# Side-chain changes in a minibinder against V-type ATP synthase subunit D

The starting design was a 90-residue helical minibinder modelled against subunit D of the V-type ATP synthase from an unclassified Nocardioides.

Target sequence: MPSRLHVPPGRAGQLWLVHRHEVACRAVDLLDQKLRILRNERVRRALVEERTRAAWQAAVRDADTWGRRLAEMEGQRAVRLNRPQGAAEVEVRWEQVVGVCYPAFVDVRLPDEADGGTGEAGSAILVETRRRMAAAVVAAAQQAAALAALRTLEAQEAATRRRLRSIRTRYLPLLEATMRDVAVALEEDERADILRLRWAARRSVRTLSSSPDGRSVEA

Starting binder: MSRRMKRRFKRFRRALENSGIDPRLVEELIERMEAQYERLMEAAEAADDDDDDDDEARAEISMEILKIVVELLASSPQGLELLEIFMSIL

This is the structural model for those sequences.
């Protein structure tokens, strides 16, 4: 960490420091506001994550129940071989607070079953198992987005807090101490200028009153 | 930074390889994931290594992987296991 500032000399440096201090104080105010907004949004997203997690866990338990029932009646191979046709679509909706982007919601569209619609007894269990598996996939996707959003906001909140602490505990005190040092140095320069002017004035008076009288003895 | 994201992808990759899931499906998923990871890491290096951007890049990469997982494994019994593994590394 640099422990000193590159400050222009003299009064220009003093003005530069005043400006930097004003900018730093405004940065603290803005970071405080950002931190409050991030904290509030993190809390809201933690509630969303809790709800989507519960929904996901329930959907998985339900899908497991139906999957075991299907395997008991038709065997494990039947579960694996009955896959839907077509592509799933996933759309992520991003939101932003104070410049921080996070995934606020995900829409999942799964392909419809290209099922011939056989009237077999096992086909009813298969259809229901497929529906429960699809619901679990959708719930998992929603949970993944909610968790990613929460992690992003948590990280940004922590980063903002660290930056605010650094400005408050390190940068502002350094600026304020430097401003005091420059103020003292400027006072010393002014005092020295006053003394130099007094010495120049005293020397001029001596020269005028002494030099004409003393030098006429020349030789 | 990219090192933390690289470690997370390694954990996910290892979990996929140890999962018992169809090796062809795992291989395709890993290949597509690595392509997305490389694309986003190249963009992050070009855009100057800002810590704020790392968190957003991580979220973006995670959502791209989610899209791939859902596309490849939707309605598969093994797809739920993969999503569970993916969730564990977020």
């Amino acid at each position: 960490m640099p422990s000193r500032l590159h400050v222009p000399p003299g009064r220009a440096g003093q003005l530069w420091l005043v400006h930097r201090h004003e900018v730093a104080c405004r940065a603290v105010d803005l970071l405080d506001q950002k931190l409050r907004i991030l904290r509030n949004e993190r809390v809201r997203r933690a509630l969303v994550e809790e709800r989507t997690r519960a929904a996901w866990q329930a959907a998985v338990r339900d899908a497991d129940t139906w999957g075991r029932r299907l395997a008991e009646m038709e065997g494990q191979r039947a579960v694996r071989l009955n896959r839907p046709q077509g592509a799933a679509e996933v759309e992520v909706r991003w939101e932003q607070v104070v410049g921080v982007c996070y995934p606020a919601f995900v829409d999942v569209r799964l392909p419809d079953e290209a099922d011939g619609g056989t009237g077999e007894a096992g086909s009813a269990i298969l259809v229901e198992t497929r529906r429960r598996m699809a619901a679990a996939v959708v719930a998992a996707a929603q949970q993944a987005a909610a968790l990613a959003a929460l992690r992003t906001l948590e990280a940004q909140e922590a980063a903002t807090r660290r930056r605010l602490r650094s400005i408050r505990t390190r940068y502002l005190p350094l600026l304020e101490a430097t401003m005091r040092d420059v103020a003292v140095a400027l006072e010393e320069d002014e005092r020295a200028d006053i003394l130099r002017l007094r010495w120049a004035a005293r020397r001029s008076v001596r020269t005028l009153s002494s030099s004409p009288d003393g030098r006429s003895v020349e030789a | 930074m990219s090192r933390r994201m690289k470690r997370r992808f390694k954990r996910f990759r290892r979990a996929l390889e140890n999962s018992g899931i169809d090796p062809r499906l795992v291989e395709e998923l890993i290949e597509r994931m690595e392509a997305q990871y490389e694309r986003l890491m190249e963009a992050a290096e070009a855009a100057d290594d800002d810590d704020d951007d790392d968190d957003e890049a991580r979220a973006e990469i995670s959502m791209e992987i989610l899209k791939i997982v859902v596309e490849l494994l939707a309605s598969s019994p093994q797809g739920l296991e993969l999503l569970e593994i993916f969730m564990s590394i977020l």

Binder helix 3 lay between the target's strands (Val90, Val92, Trp94) and an alanine-rich target helix (Ala141, Ala144, Ala145). Helix 4 covered more of that helix and reached target Trp56, while binder Asp52 and Asp55 hydrogen-bonded to target Gln156. Every structure and effect reported here came from a computed model of the interface, not from measurement.

## 1. Ile85Val

Ile85Val, in helix 4, ranked worse than the starting design and was discarded. Neither side chain touched the target steadily, and binder Asp52 actually gained contact with target Gln156, so the contacts did not explain the decline.

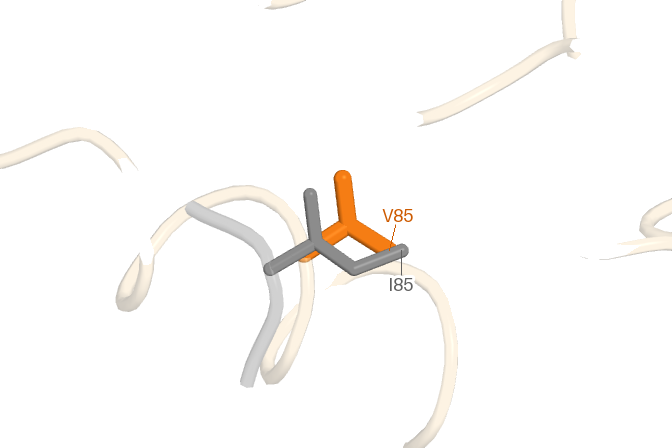
Ile85Val is shown with the old side chain gray and the new one orange; target residues, blue elsewhere, are too distant to appear. In every panel, a dashed line is a polar contact in that particular model; a bond that most other predictions lack is treated as absent in the text.

## 2. Asp55Ser

Asp55Ser left predicted binding about the same and was not adopted. This helix 3 residue shifted its packing from target Ala155 to Thr152 but still hydrogen-bonded to Gln156, suggesting that a hydroxyl could stand in for the carboxylate.

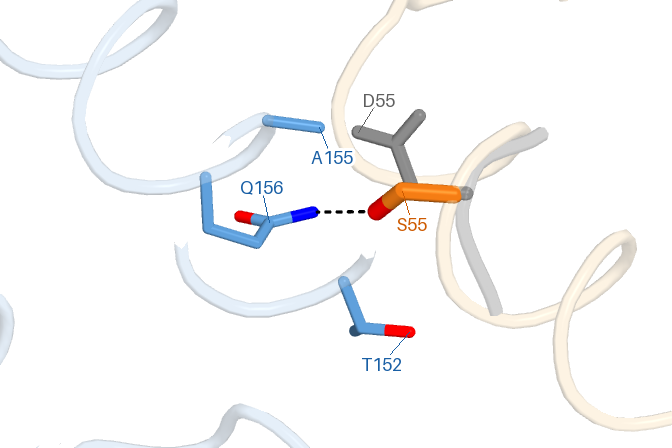
Asp55Ser appears beside target Thr152, Ala155 and Gln156.

## 3. Glu56Gln

Glu56Gln, in helix 3, was expected to enhance affinity and entered the parent sequence, the best design so far. Glutamine kept the hydrogen bond to the backbone of target Cys101 and added packing against that residue. Binder Glu60 also met target Trp94, while binder Asp55 left target Ala155. A closer fit along the strands may have helped in this background.

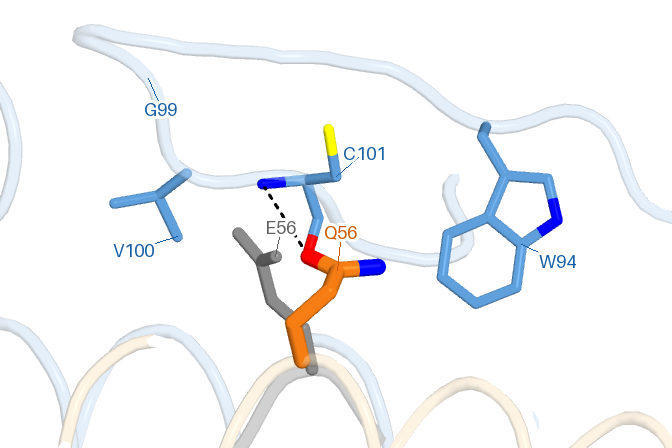
Glu56Gln is shown with target Trp94, Gly99, Val100 and Cys101.

## 4. Leu66Phe, Leu80Asn and Leu90Ile

Together, Leu66Phe, Leu80Asn and Leu90Ile ranked far worse and were dropped. The variant could not be placed reliably. Binder Leu66 had rested on target Ala141 and Ala144, Leu80 on the patch around target Met133, and Leu90 on target Ala144 and Leu147. Crowding at 66 or polarity at 80 was a plausible cause, although neither was isolated.

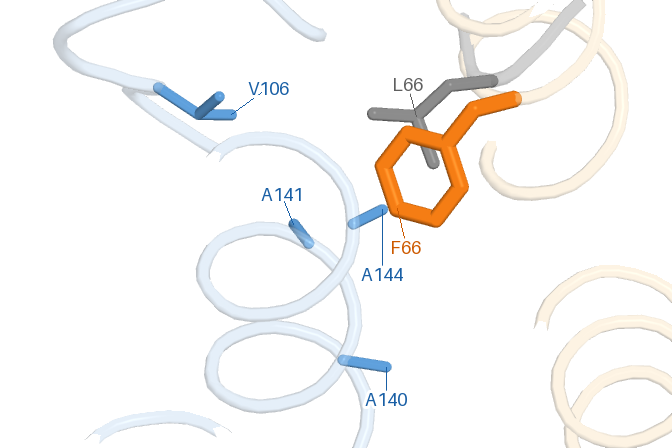
Leu66Phe appears with target Val106, Ala140, Ala141 and Ala144.

## 5. Lys67Val

With Lys67Val, predicted binding was far weaker, so lysine stayed. It had lain against target Val90, whereas the variant gave no dependable complex. Short, β-branched valine may have lacked the reach of lysine's aliphatic stem or destabilized helix 3.

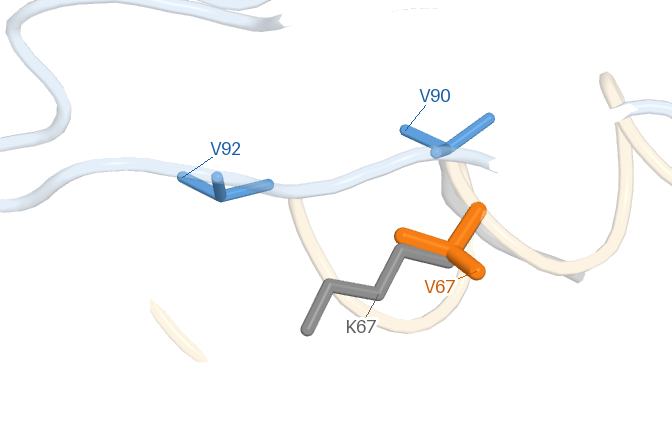
Lys67Val is shown near target Val90 and Val92.

## 6. Glu60Lys, Leu83Phe and Leu90Ile

The variant carrying Glu60Lys, Leu83Phe and Leu90Ile was predicted to bind more tightly and became the parent sequence. Binder position 60 stayed on target Trp94. In helix 4, Phe83 extended leucine's contact with target Ala140 to Trp56 and Ala144, while the terminal Ile90 added target Ala148. Binder Met87 shifted from target Trp56 and Ala140 toward Leu147. Broader hydrophobic coverage probably helped, but no single mutation could be credited.

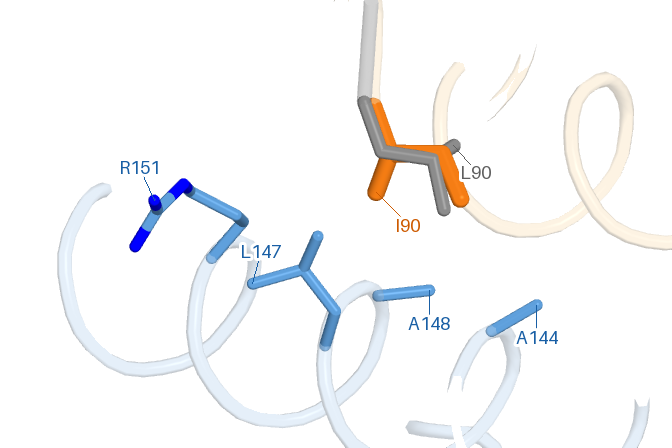
Leu90Ile appears with target Ala144, Leu147, Ala148 and Arg151.

## 7. Asp52Val, Leu66Trp and Met87Ile

Combining Asp52Val, Leu66Trp and Met87Ile was expected to reduce affinity sharply, and none was retained. The binder's placement became uncertain. Its Asp52 backbone had bonded to target Gln156, and its Met87 had covered target Gln143, Ala144 and Leu147. Tryptophan may have been too bulky where Leu66 met the target alanines, though the other mutations could also have contributed.

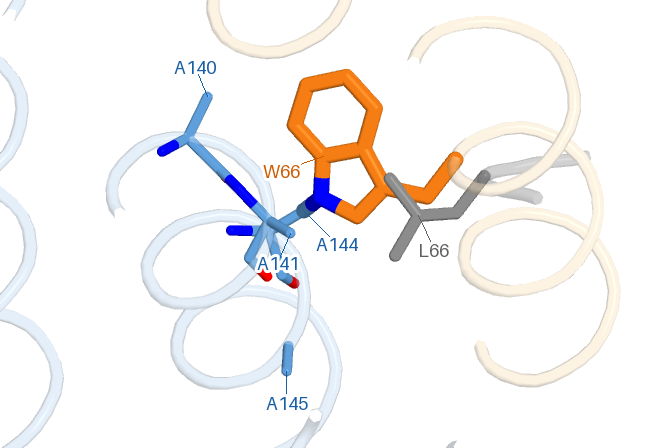
Leu66Trp is shown with target Ala140, Ala141, Ala144 and Ala145.

## 8. Met63Leu

Met63Leu ranked far worse and was rejected. From helix 3, methionine had reached between target Val92, Trp94, Pro103 and Ala145; leucine yielded no trustworthy arrangement. Since both are hydrophobic, this pocket seemed to select for shape, favoring a long, flexible, unbranched chain.

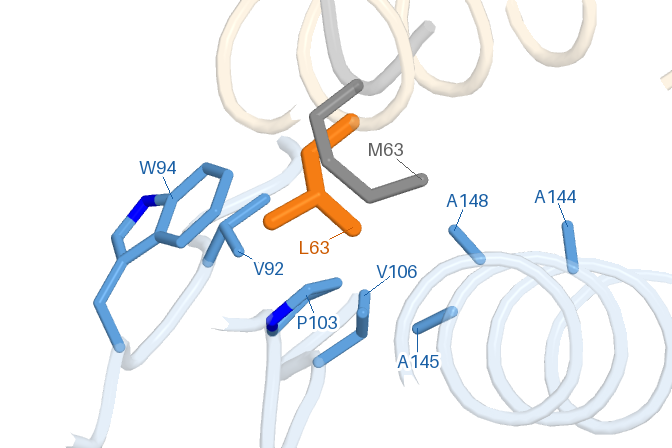
Met63Leu, overlaid on the earlier pose, is shown with target residues including Val92, Trp94, Pro103 and Ala145.

## 9. Asp55Phe, Val70Ala and Phe83Glu

Predicted binding was much weaker with Asp55Phe, Val70Ala and Phe83Glu, and the parent sequence stood. Without a reliable complex, only the old contacts offered clues. The mutations removed a hydrogen-bond partner of target Gln156, shortened the side chain on target Val90, and put charge where a ring had met target Trp56, Ala140 and Ala144. Any of these could have been costly.

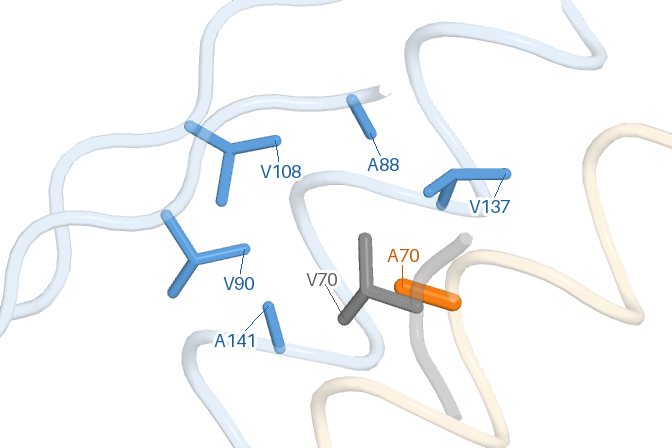
Val70Ala, overlaid on the earlier pose, appears with target Ala88, Val90, Val108, Val137 and Ala141.

## 10. Gln78Gly

Gln78Gly, in the loop between helices 3 and 4, ranked better and was carried forward. Neither residue held a steady contact with the target. However, binder Val70 and Phe83 gained target Val137, and binder Pro77 reached target Leu81, while Phe83 left target Ala144. Glycine's backbone freedom may have let the flanking helices settle differently.

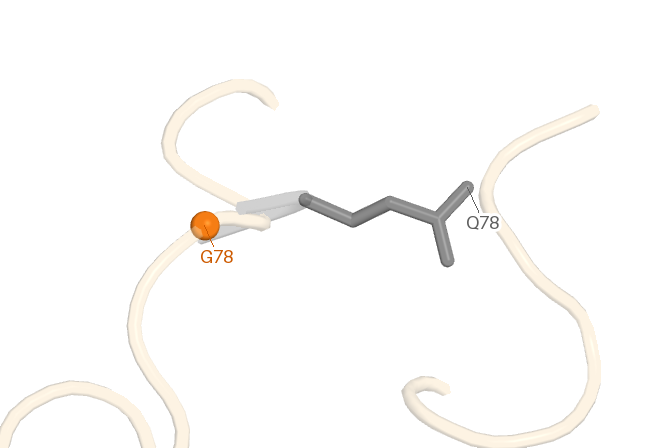
Gln78Gly is shown with the old binder overlaid on the new pose and no target residue near enough to draw.

## 11. Gln56Glu

The reversion Gln56Glu ranked about the same, so glutamine remained. Glutamate still touched target Cys101 but lost the backbone hydrogen bond and the packing on target Val100. Those contacts apparently mattered little in this background.

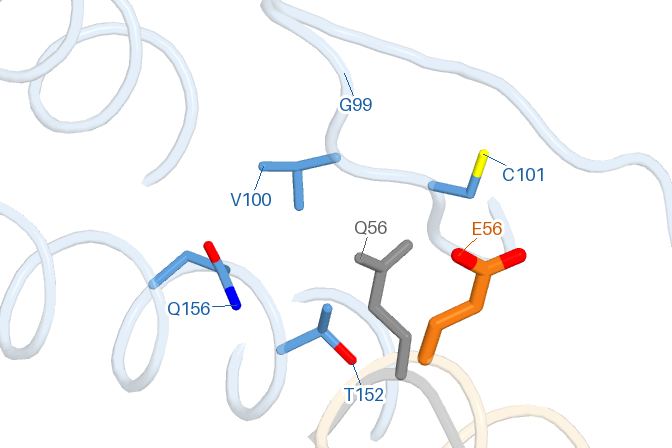
Gln56Glu appears with target Gly99, Val100, Cys101, Thr152 and Gln156.

## 12. Asp55Ser, Gln56Glu and Glu71Asn

A helix 3 variant with Asp55Ser, Gln56Glu and Glu71Asn was predicted to bind more weakly and was set aside. Ser55 exchanged target Ala155 for Thr152 and a hydrogen bond to Gln156, and Glu56 kept glutamine's contacts. Asn71 bonded to the backbone of target Ala88, which glutamate had only grazed. However, binder Val70, Pro77 and Leu80 lost target Val137, Leu81 and Met133, respectively. The lost hydrophobic packing may have outweighed the new bonds.

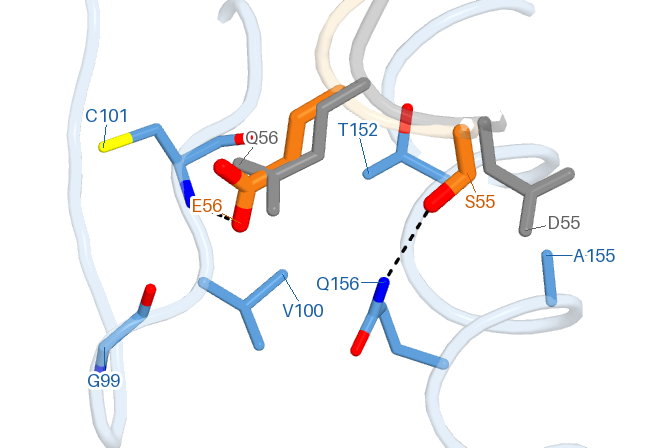
Gln56Glu and Asp55Ser are shown with target residues including Val100, Cys101, Thr152 and Gln156.

## 13. Asp52Ser, Met63Ala and Ala74Glu

Asp52Ser, Met63Ala and Ala74Glu together ranked far worse and were discarded. No credible placement emerged. Binder Asp52 had formed a salt bridge with target Arg163, and binder Ala74 had touched target Pro111. Alanine at 63 would probably leave the pocket beside target Trp94 underfilled, although its share of the loss was unknown.

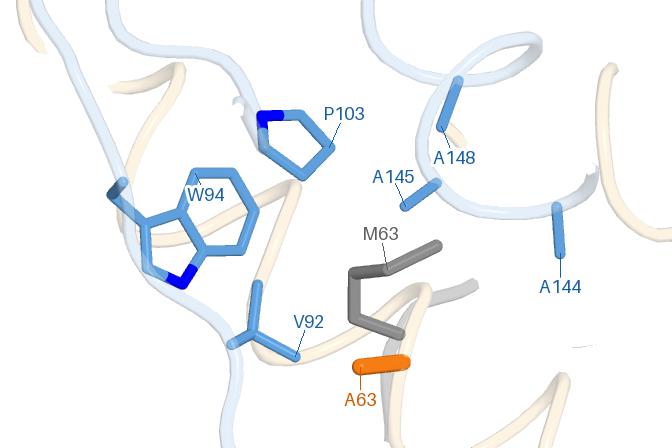
Met63Ala, overlaid on the earlier pose, appears with target residues including Val92, Trp94, Pro103 and Ala145.

## 14. Phe86Asn

Phe86Asn was expected to reduce affinity greatly and was not kept. The ring had covered target Ala144, and without it the binding geometry was unresolved. Small, polar asparagine probably shielded that surface poorly and may also have weakened helix 4.

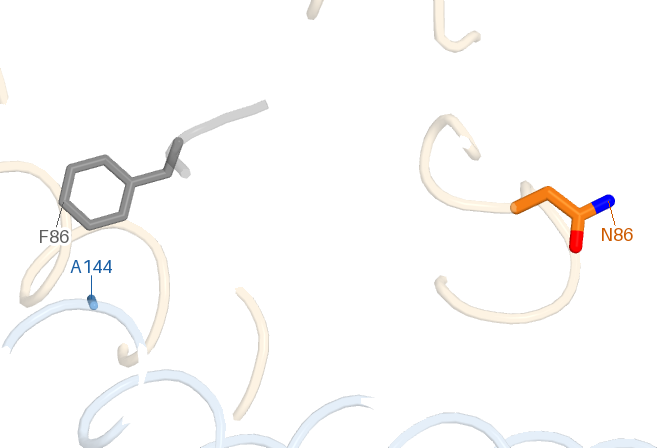
Phe86Asn, overlaid on the earlier pose, is shown beside target Ala144.

## 15. Leu73Val

Predicted binding was essentially unchanged by Leu73Val, and leucine was retained. Both side chains merely brushed target Val137 from helix 3, consistent with a peripheral role.

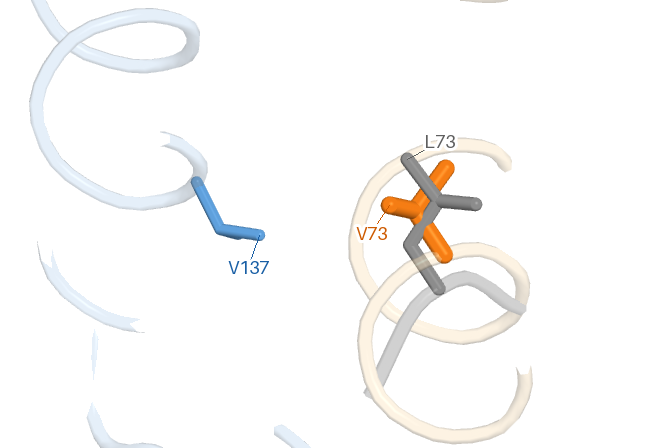
Leu73Val appears near target Val137.

## 16. Lys6Arg, Asp55Ser and Glu84Asp

With Lys6Arg, Asp55Ser and Glu84Asp, predicted binding was stronger, and all three were adopted. Position 6, in helix 1, had no lasting target contact before or after, and position 84 stayed against target Trp56. Ser55 traded target Ala155 for Thr152 and a hydrogen bond to Gln156, while binder Asp50 gained a salt bridge with target Arg163. These polar contacts may have helped, but serine alone had earlier been neutral, so the gain belonged to the combination.

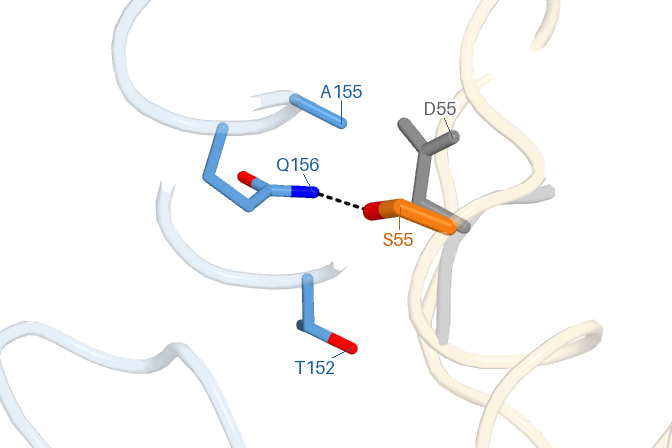
Asp55Ser is shown with target Thr152, Ala155 and Gln156.

## The resulting design and the target's preferences

Variant 16 was the best overall and ranked far better than the start. It carried Lys6Arg, Asp55Ser, Glu56Gln, Glu60Lys, Gln78Gly, Leu83Phe, Glu84Asp and Leu90Ile.

Final binder: MSRRMRRRFKRFRRALENSGIDPRLVEELIERMEAQYERLMEAAEAADDDDDDDSQARAKISMEILKIVVELLASSPGGLELFDIFMSII

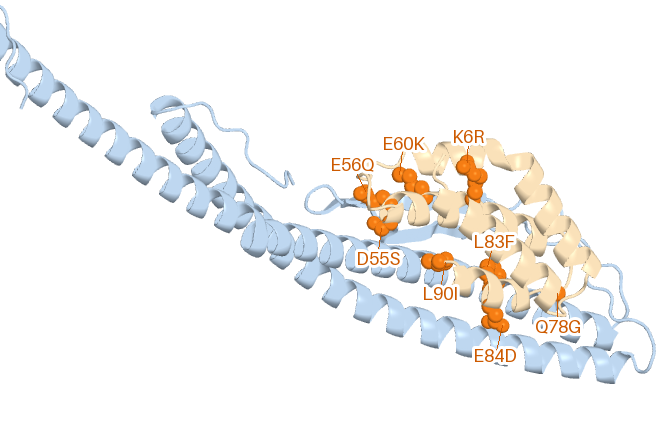
The final complex is shown with the target pale blue, the binder pale orange and the changed side chains as orange spheres.

The predictions favored a closely fitted hydrophobic center: binder Met63 in the pocket by target Trp94, Leu66 and Phe86 against the target alanines, and Lys67 and Val70 over target Val90. Binder Leu80, Phe83, Met87 and Ile90 extended the nonpolar cover along the target helix, and glycine suited loop position 78. At the polar edge, the preferred design offered an acidic loop residue to target Arg163 and hydrogen-bonding side chains at 55 and 56 to target Gln156 and the Cys101 backbone.

The clearest changes to avoid were leucine at binder position 63, valine at 67 and asparagine at 86. On the weaker evidence of combined mutations, the predictions also disfavored aromatic bulk at 66, alanine at 63 or 70, and polar or charged side chains at 80 and 83.